# Reading a nanobody–exonuclease interface, one side chain at a time

Our target was an exonuclease from Pseudomonadota: MSSLAAATPTAPPPAPSSAPHPAPPTILDIEASGFGLGSYPIEIGFVTSEGQPWCSLVRPERDWQHWDPQAAQVHGITREQLLRHGRSSGDIAALLNDRLGGQTVYSDAWAHDYAWLARLFDVAGCSPHFKLDNLRALLTDAQAARWHEVKRSVALRLGLQRHRASADARLLQQTYLAVQPGQRAAA

Our starting binder was a nanobody of 126 residues: QVQLVETGGGLVQPGGSLRLSCTASGFTFQNYVMRWVRQAPGKGLEWLSGINDDGDATTYADSVKGRFTISRDNAKNTLYLQMNSLQPDDTAVYFCAASWGSSIAALGDVQGIDYWGQGTQVTVSS

Here is the predicted structure of the unmutated complex.
């Protein structure tokens, strides 16, 4: 056994890499009155990087009259519920700016969520203080190729919470974490 | 190579039916929301229909609702459009389009499309 100048104990074999997982992205999701011209947001939700969910129905403006029965069968929300329980666009815009200000927030329906957010903030009379970007931009081609399979698996594990914006946002965040390489680091 | 290839177009009489197919290769089809879009002569692009990645949510433009049916077969990497009760103003080039993600997006808007097919001609005339 060599007793060269490095008689100080040699490092043990390196443990498997346990680099900390990047902070989860903040995900935003929007349910709308339908798809197509004149559609408007009816529910907005997000999950923060800390995993905290938030969700609110949107009180429709008087001239927001678009309604797609096909979409309604999916989301299960009625215009009466929006009128009774929805928050004003102004209150929602203020809350979004307070909670998400200075962040980049991600969505898997970026172009449409951007348009629906723009409609809400226009009515509120203010600008978003956060950036909305495409969740796809956070994925490699390999991760994107696995996305559907992993998302289905995560949905089953989470107990199939569906049709609410915060539950959909949580599903997307958990799918993002599940497609990342390797095991989670022991903190 | 990503490819979307539409087939099934042709000449049909008013009131007739056609079924368009769009076969995908070069990407993981089941990760993509699919849409049908058409362009009539001298006009802009018109969104017609969309279908989510699992095929369990669909949406239609008012102009085709009740006459057209979108469907997909993820095992065959194929998107379909069944077109019934065709009229002369349905004459157009029909394109399939793919967008990554699970949201079905349809606001008469073609933003966020990652891949386009080359199109197939549908002509409705007596």
């Amino acid at each position: 056994m060599s007793s060269l100048a490095a008689a100080t104990p040699t490092a043990p074999p390196p443990a498997p890499s346990s680099a900390p997982h990047p902070a989860p992205p903040t995900i935003l999701d929007i349910e709308a009155s339908g798809f197509g011209l004149g559609s408007y947001p009816i529910e907005i939700g997000f999950v923060t990087s800390e995993g905290q969910p938030w969700c609110s129905l949107v009180r429709p403006e008087r001239d927001w009259q678009h309604w797609d029965p096909q979409a309604a069968q999916v989301h299960g929300i009625t215009r009466e519920q929006l009128l009774r329980h929805g928050r004003s666009s102004g209150d929602i815009a203020a809350l979004l700016n307070d909670r998400l200000g200075g962040q980049t927030v991600y969505s898997d329906a970026w172009a449409h969520d951007y348009a629906w957010l723009a409609r809400l903030f226009d009515v509120a009379g203010c600008s978003p203080h956060f950036k909305l970007d495409n969740l796809r931009a956070l994925l490699t081609d390999a991760q994107a190729a696995r996305w559907h399979e992993v998302k289905r698996s995560v949905a089953l594990r989470l107990g199939l919470q569906r049709h609410r914006a915060s539950a959909d946002a949580r599903l997307l965040q958990q799918t993002y974490l599940a497609v990342q390489p390797g095991q989670r680091a022991a903190a | 190579q990503v490819q979307l290839v539409e087939t099934g177009g042709g000449l049909v009489q008013p009131g007739g039916s056609l079924r368009l197919s769009c076969t995908a290769s070069g990407f993981t089809f089941q990760n993509y929301v699919m849409r049908w879009v058409r362009q009539a002569p001298g006009k802009g692009l018109e969104w017609l229909s969309g279908i989510n990645d699992d095929g369990d949510a669909t949406t239609y433009a008012d102009s085709v609702k009740g006459r057209f049916t979108i469907s997909r077969d993820n095992a065959k990497n194929t998107l379909y459009l069944q077109m019934n009760s065709l009229q002369p103003d349905d004459t157009a080039v029909y394109f399939c389009a793919a967008s990554w993600g699970s949201s079905i997006a349809a606001l008469g808007d073609v933003q966020g499309i990652d891949y386009w097919g080359q199109g197939t001609q549908v002509t409705v005339s007596s």

Let's get our bearings at the site. The binder's CDR1 and part of CDR2 met a helical stretch of the target around A144, A145 and H148. CDR3 reached from there across the target's loop residues D108 and A109 to its helical H112 and to F35, on another loop. Numbering runs sequentially along each chain and follows no antibody scheme.

Each mutant carried one substitution and was compared with the current lead, the best design up to that point. Structures and rankings alike came from computer prediction, with nothing measured at the bench.

## Around the target's H148 helix and D108 loop

We begin in CDR2, with D to Y at position 54, which ranked worse than the starting design. The aspartate had made a hydrogen bond to target H148. The tyrosine mutant could not be placed reliably, so we can only infer that a short hydrogen-bond acceptor suited that histidine better than a bulky ring did.

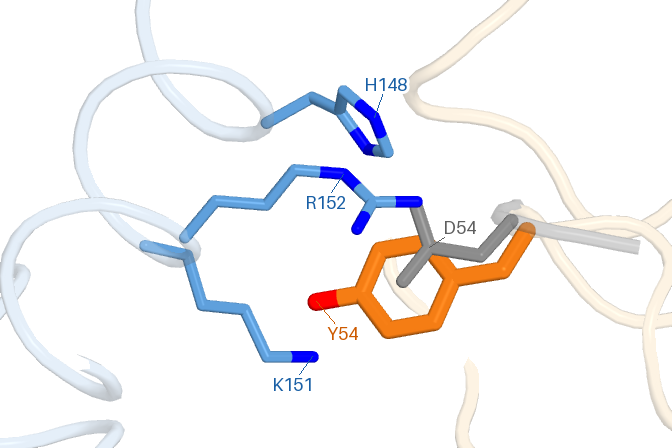
D to Y at binder position 54, with the old side chain in gray, the new one in orange, and target H148, K151 and R152 in blue. The close-ups each come from a single predicted structure, whose polar contacts are dashed; the text goes by what most predictions agree on, which may be fewer bonds.

In CDR3, W to Y at position 100 reduced predicted binding. Tryptophan had nestled against target R136, L139, A144 and W147, whereas tyrosine gave no dependable model of the complex. Both are aromatic, but a single ring probably covered too little of this broad patch.

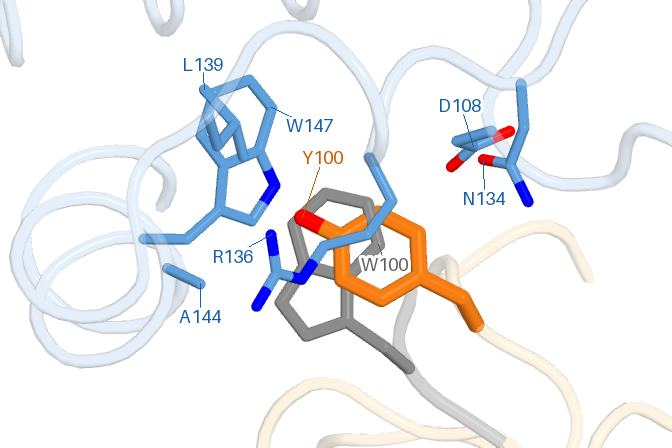
W to Y at binder position 100, among target R136, L139, A144 and W147.

Three residues along, S to I at position 103 also ranked worse. The serine had rested against target A109, and with isoleucine the binding arrangement was uncertain. A branched, greasy side chain may have been a poor fit so near the target's charged D108.

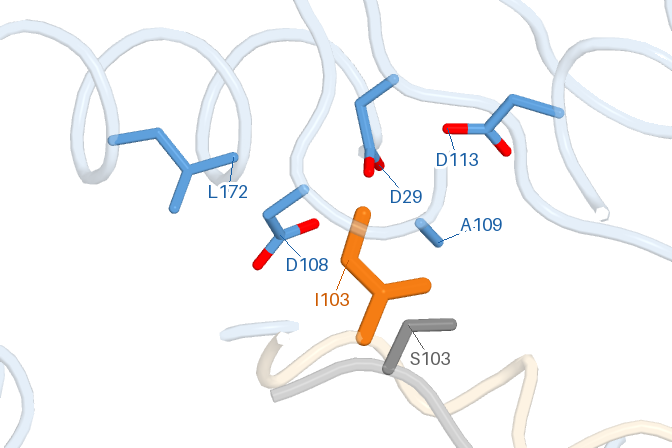
S to I at binder position 103, with target D108, A109 and D113.

Over in CDR1, N to S at position 31 improved predicted binding, and this mutant became the current lead. Asparagine had lain against target H148 and hydrogen-bonded to the backbone of A144, A145 and H148. Serine only grazed those residues and W147, while binder D53 gained packing against H148. Notice that giving up hydrogen bonds went with a better rank: perhaps the smaller residue let its neighbours settle against the helix.

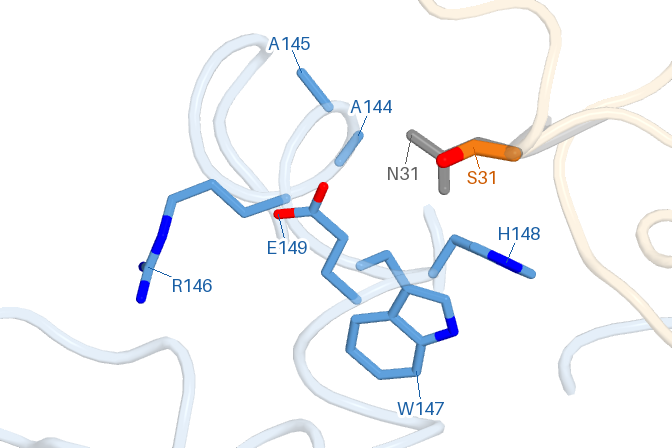
N to S at binder position 31, beside target A144, A145, W147 and H148.

With serine carried forward, S to Y at position 31 ranked far worse. Serine's light contact with the helix gave way to a complex that could not be modelled with confidence. The likely explanation was a lack of room for the ring.

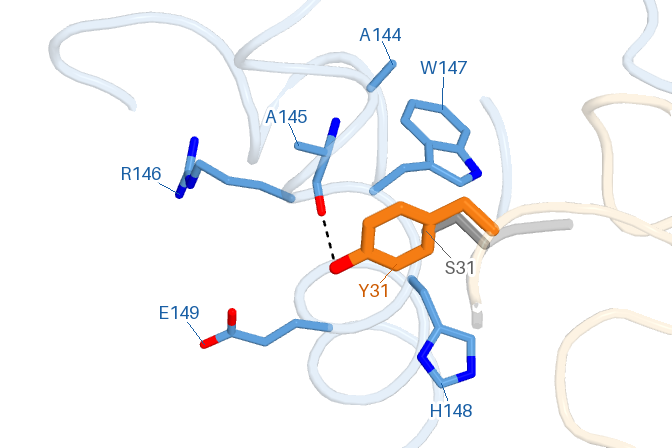
S to Y at binder position 31, facing the target stretch from A144 to E149.

S to Q at position 31 sharply reduced predicted binding as well. Glutamine is polar and flexible, yet it too left no trustworthy pose where serine had skimmed the helix. Of the four residues seen here the smallest did best, suggesting that size mattered more than hydrogen-bonding capacity.

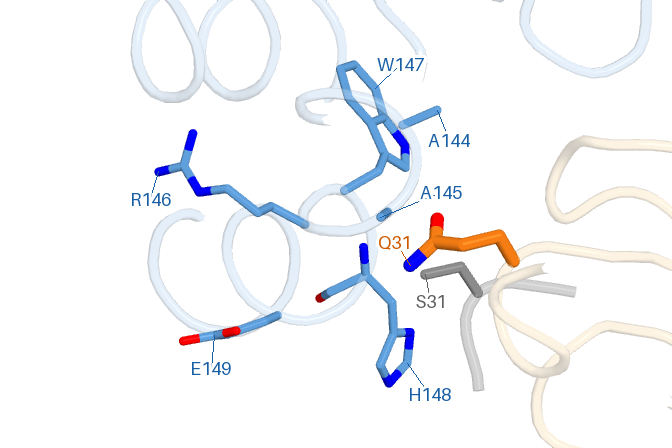
S to Q at binder position 31, with target A144, A145 and H148.

## The target's F35 and V74

Back in CDR3, G to M at position 108 ranked worse than the current lead. Glycine had only brushed target F35 and G36, while methionine packed against F35. Methionine is usually a good partner for an aromatic ring, so the contacts did not explain the loss; the loop may have needed glycine's backbone freedom.

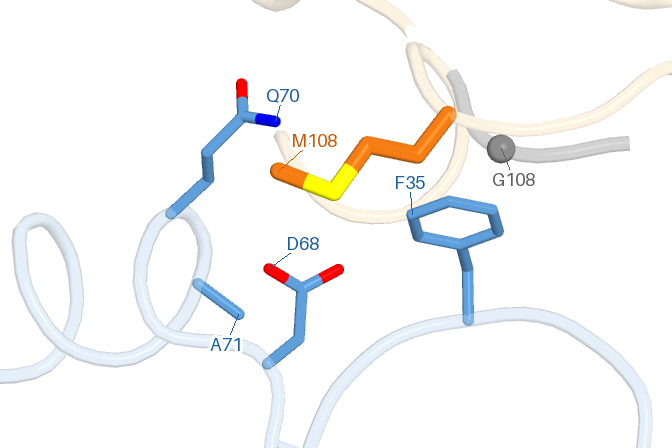
G to M at binder position 108, near target F35, D68, Q70 and A71.

A to I at position 57, in CDR2, ranked better and joined S31 in the current lead. Alanine had made no consistent contact, but isoleucine reached target V74, a natural pairing of branched hydrocarbons. The backbone of binder Y60 also gained a hydrogen bond to target Q70, and binder A105 picked up packing against target H112. The extra reach plausibly steadied this side of the interface.

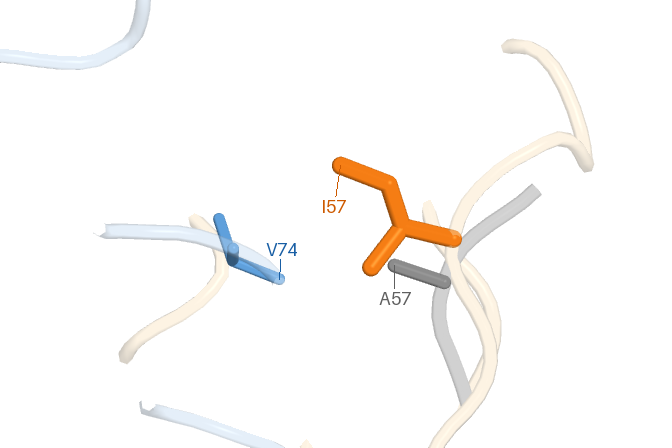
A to I at binder position 57, opposite target V74.

## Across the site, from H112 to K151

Predicted binding was essentially unchanged by Q to T at position 111, in CDR3, so the current lead stood. Glutamine had lightly touched target H112, and threonine did the same to target A111 and H112. Binder S103 gained packing against target A109, with no evident benefit.

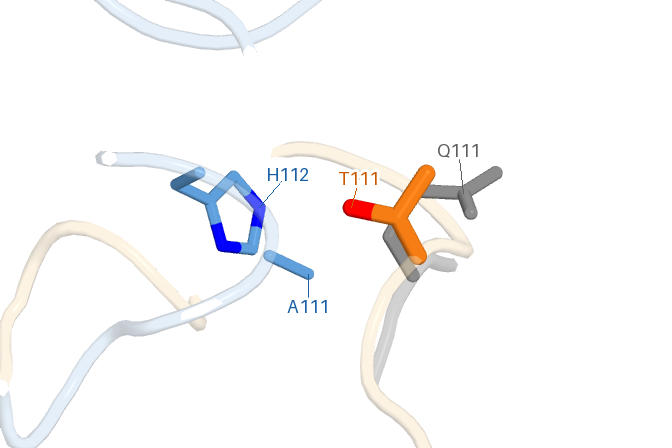
Q to T at binder position 111, alongside target A111 and H112.

A to S at position 105 ranked about level and was not kept. Alanine had packed against target H112 and W116, and serine retained the W116 packing. The hydrogen bond to H112 survived too. It came from the binder's backbone, which may be why either small residue served.

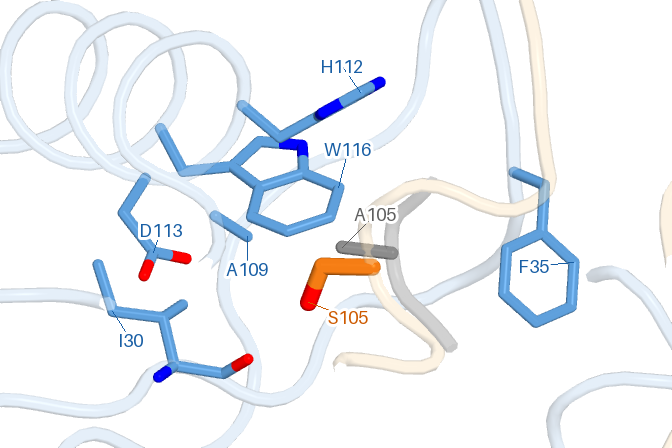
A to S at binder position 105, with target F35, H112 and W116.

In CDR1, Q to N at position 30 made no appreciable difference to the ranking, and glutamine stayed. Asparagine still leaned on target H148 but lost the backbone hydrogen bond to it, while binder S103 gained contact with target A109. Either that bond mattered little or the changes offset each other.

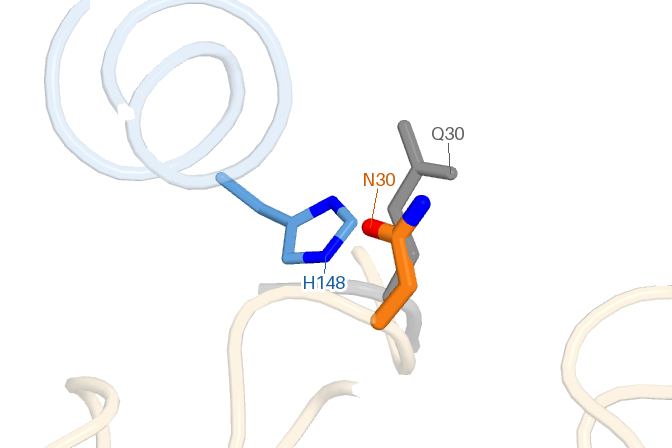
Q to N at binder position 30, next to target H148.

W to L at position 100 greatly reduced predicted binding. In the current lead, tryptophan covered target R136, L139, A144 and W147 and hydrogen-bonded to the backbone of A144. The leucine mutant had no convincing placement. Taken with the tyrosine result, this suggested that the patch favored the indole's whole shape, and possibly its NH donor, over hydrophobicity alone.

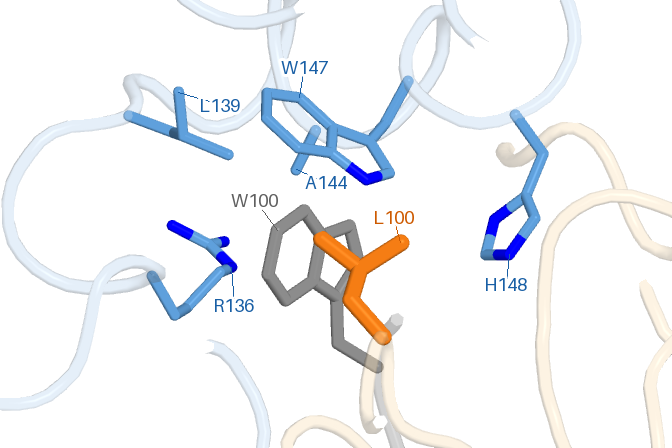
W to L at binder position 100, amid target R136, L139, A144 and W147.

S to G at position 102 left predicted binding about the same, and the current lead kept its serine. Removing the side chain removed a hydrogen bond to target K151, leaving only glancing contact with target D108 and K151. Such bonds to lysine compete with water and often contribute little, as may have happened here.

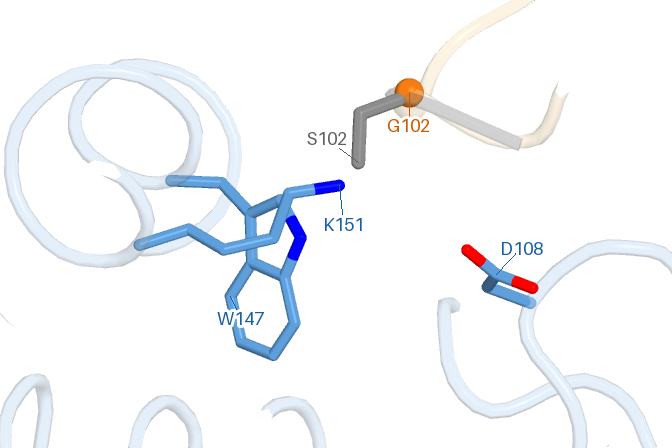
S to G at binder position 102, with target D108, W147 and K151.

## CDR3 between F35 and H112, and CDR1 at A145

The mutant with G to K at position 108 ranked worse. Where glycine had scarcely met target F35, lysine packed against it and formed a salt bridge with target D68, and binder S103 gained packing on target A109. As with methionine, attractive contacts failed to account for the result, which again pointed to a preference for glycine in the loop.

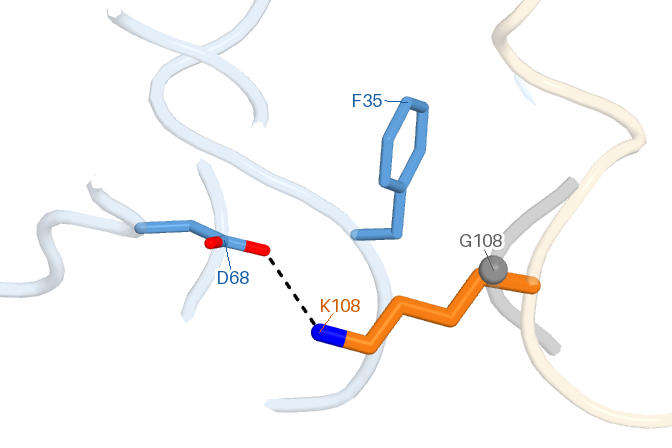
G to K at binder position 108, near target F35 and D68.

Next door, D to G at position 109 ranked far better and entered the current lead alongside S31 and I57. Aspartate had both packed against and hydrogen-bonded to target H112, whereas glycine merely grazed target G36. But consider the neighbours. The backbone of binder G108 now hydrogen-bonded to H112, binder L107 packed against target F35, and binder Q111 met target A111. Removing one side chain apparently let the surrounding loop fit more closely.

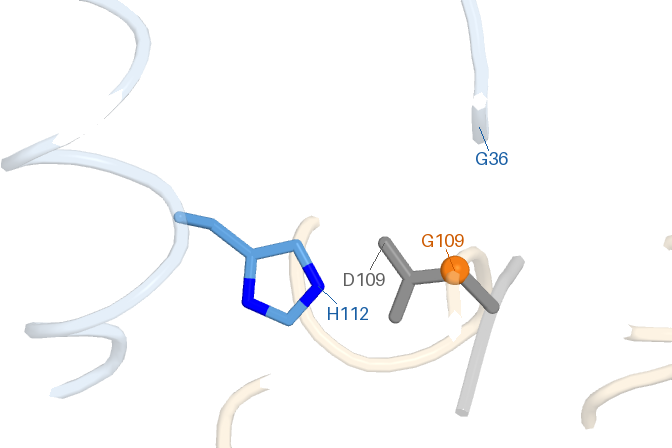
D to G at binder position 109, with target G36 and H112.

From that design, G to E at position 109 strongly reduced predicted binding. Glutamate pressed against target H112 in place of glycine's faint touch on G36, and the new contacts of binder L107, G108 and Q111 all disappeared. A hydrogen bond from binder S102 to target D108 and packing of binder S103 on target A109 did not compensate. Both acidic residues seemed to obstruct the loop, although we cannot separate charge from bulk or flexibility.

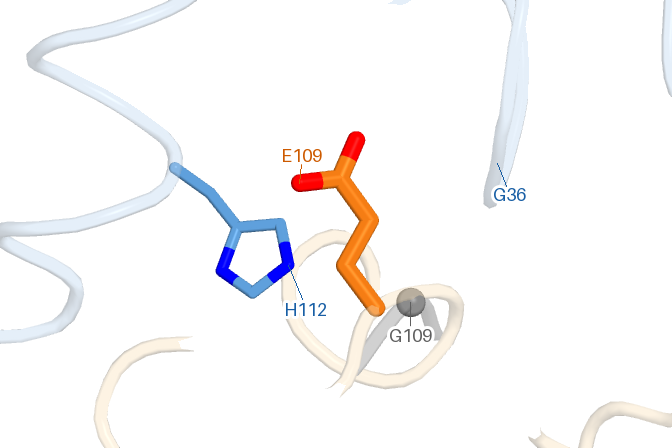
G to E at binder position 109, beside target G36 and H112.

In CDR1, T to V at position 28 ranked on a par with the current lead and was not adopted. These similarly shaped residues both sat against target A145, so threonine's hydroxyl appeared dispensable.

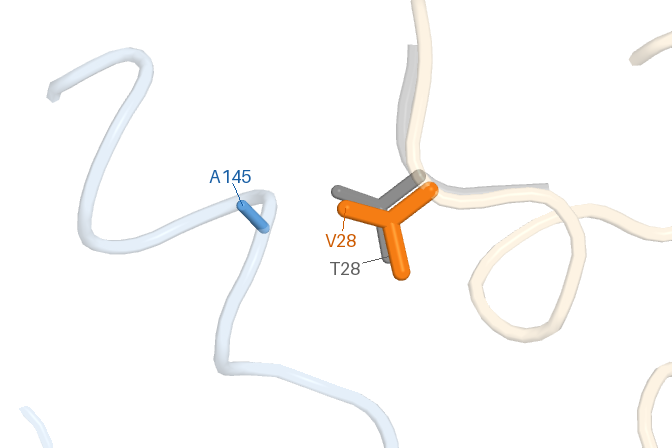
T to V at binder position 28, next to target A145.

In CDR3, A to P at position 106 ranked far worse. Alanine had made only slight contact with target H112. Proline packed against target G36 and made a backbone hydrogen bond to H112, but the binder's pose shifted. Binder W100 gained packing on target D108, and binder S102 traded its hydrogen bond to target K151 for bonds to D108. Meanwhile, binder I104 and A105 lost their packing on target V74 and W116, respectively. Proline's rigid ring may have pulled the loop away from those hydrophobic partners.

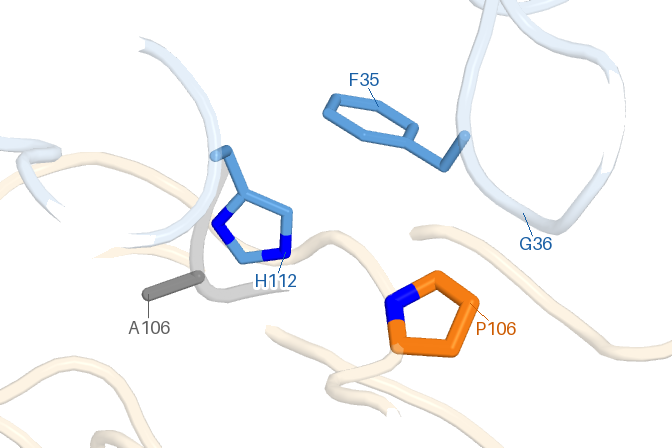
A to P at binder position 106, with the old binder laid onto the new pose near target F35, G36 and H112.

## The interface as a whole

The best design combined N to S at position 31, A to I at position 57 and D to G at position 109. It ranked far better than the start, and its interface was predicted with confidence.

Its sequence was: QVQLVETGGGLVQPGGSLRLSCTASGFTFQSYVMRWVRQAPGKGLEWLSGINDDGDITTYADSVKGRFTISRDNAKNTLYLQMNSLQPDDTAVYFCAASWGSSIAALGGVQGIDYWGQGTQVTVSS

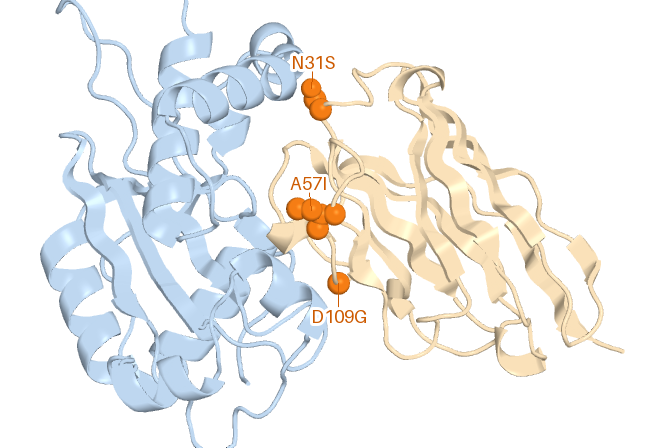
The final complex, with the target in pale blue, the binder in pale orange, and side chains that differ from the start as orange spheres.

So what did this target want from a binder? The predictions favored tryptophan at position 100, spread across target R136, L139, A144 and W147. Along the H148 helix, they preferred a small serine at binder position 31 and aspartate over tyrosine at 54. They also favored hydrophobic isoleucine at 57, although in the final model it was binder I104 that packed against target V74.

In CDR3, the predictions favored glycine at both 108 and 109. In that arrangement, the backbones of binder A105 and G108 hydrogen-bonded to target H112, while binder L107 joined W47 and T59 around target F35. Binder positions 28, 30, 102, 105 and 111 tolerated the modest substitutions tried.

The changes to avoid, on these predictions, were a smaller residue at 100, bulk at 31, 54 or 103, long side chains at 108, acidic ones at 109, and proline at 106, even when the new residue made appealing contacts of its own.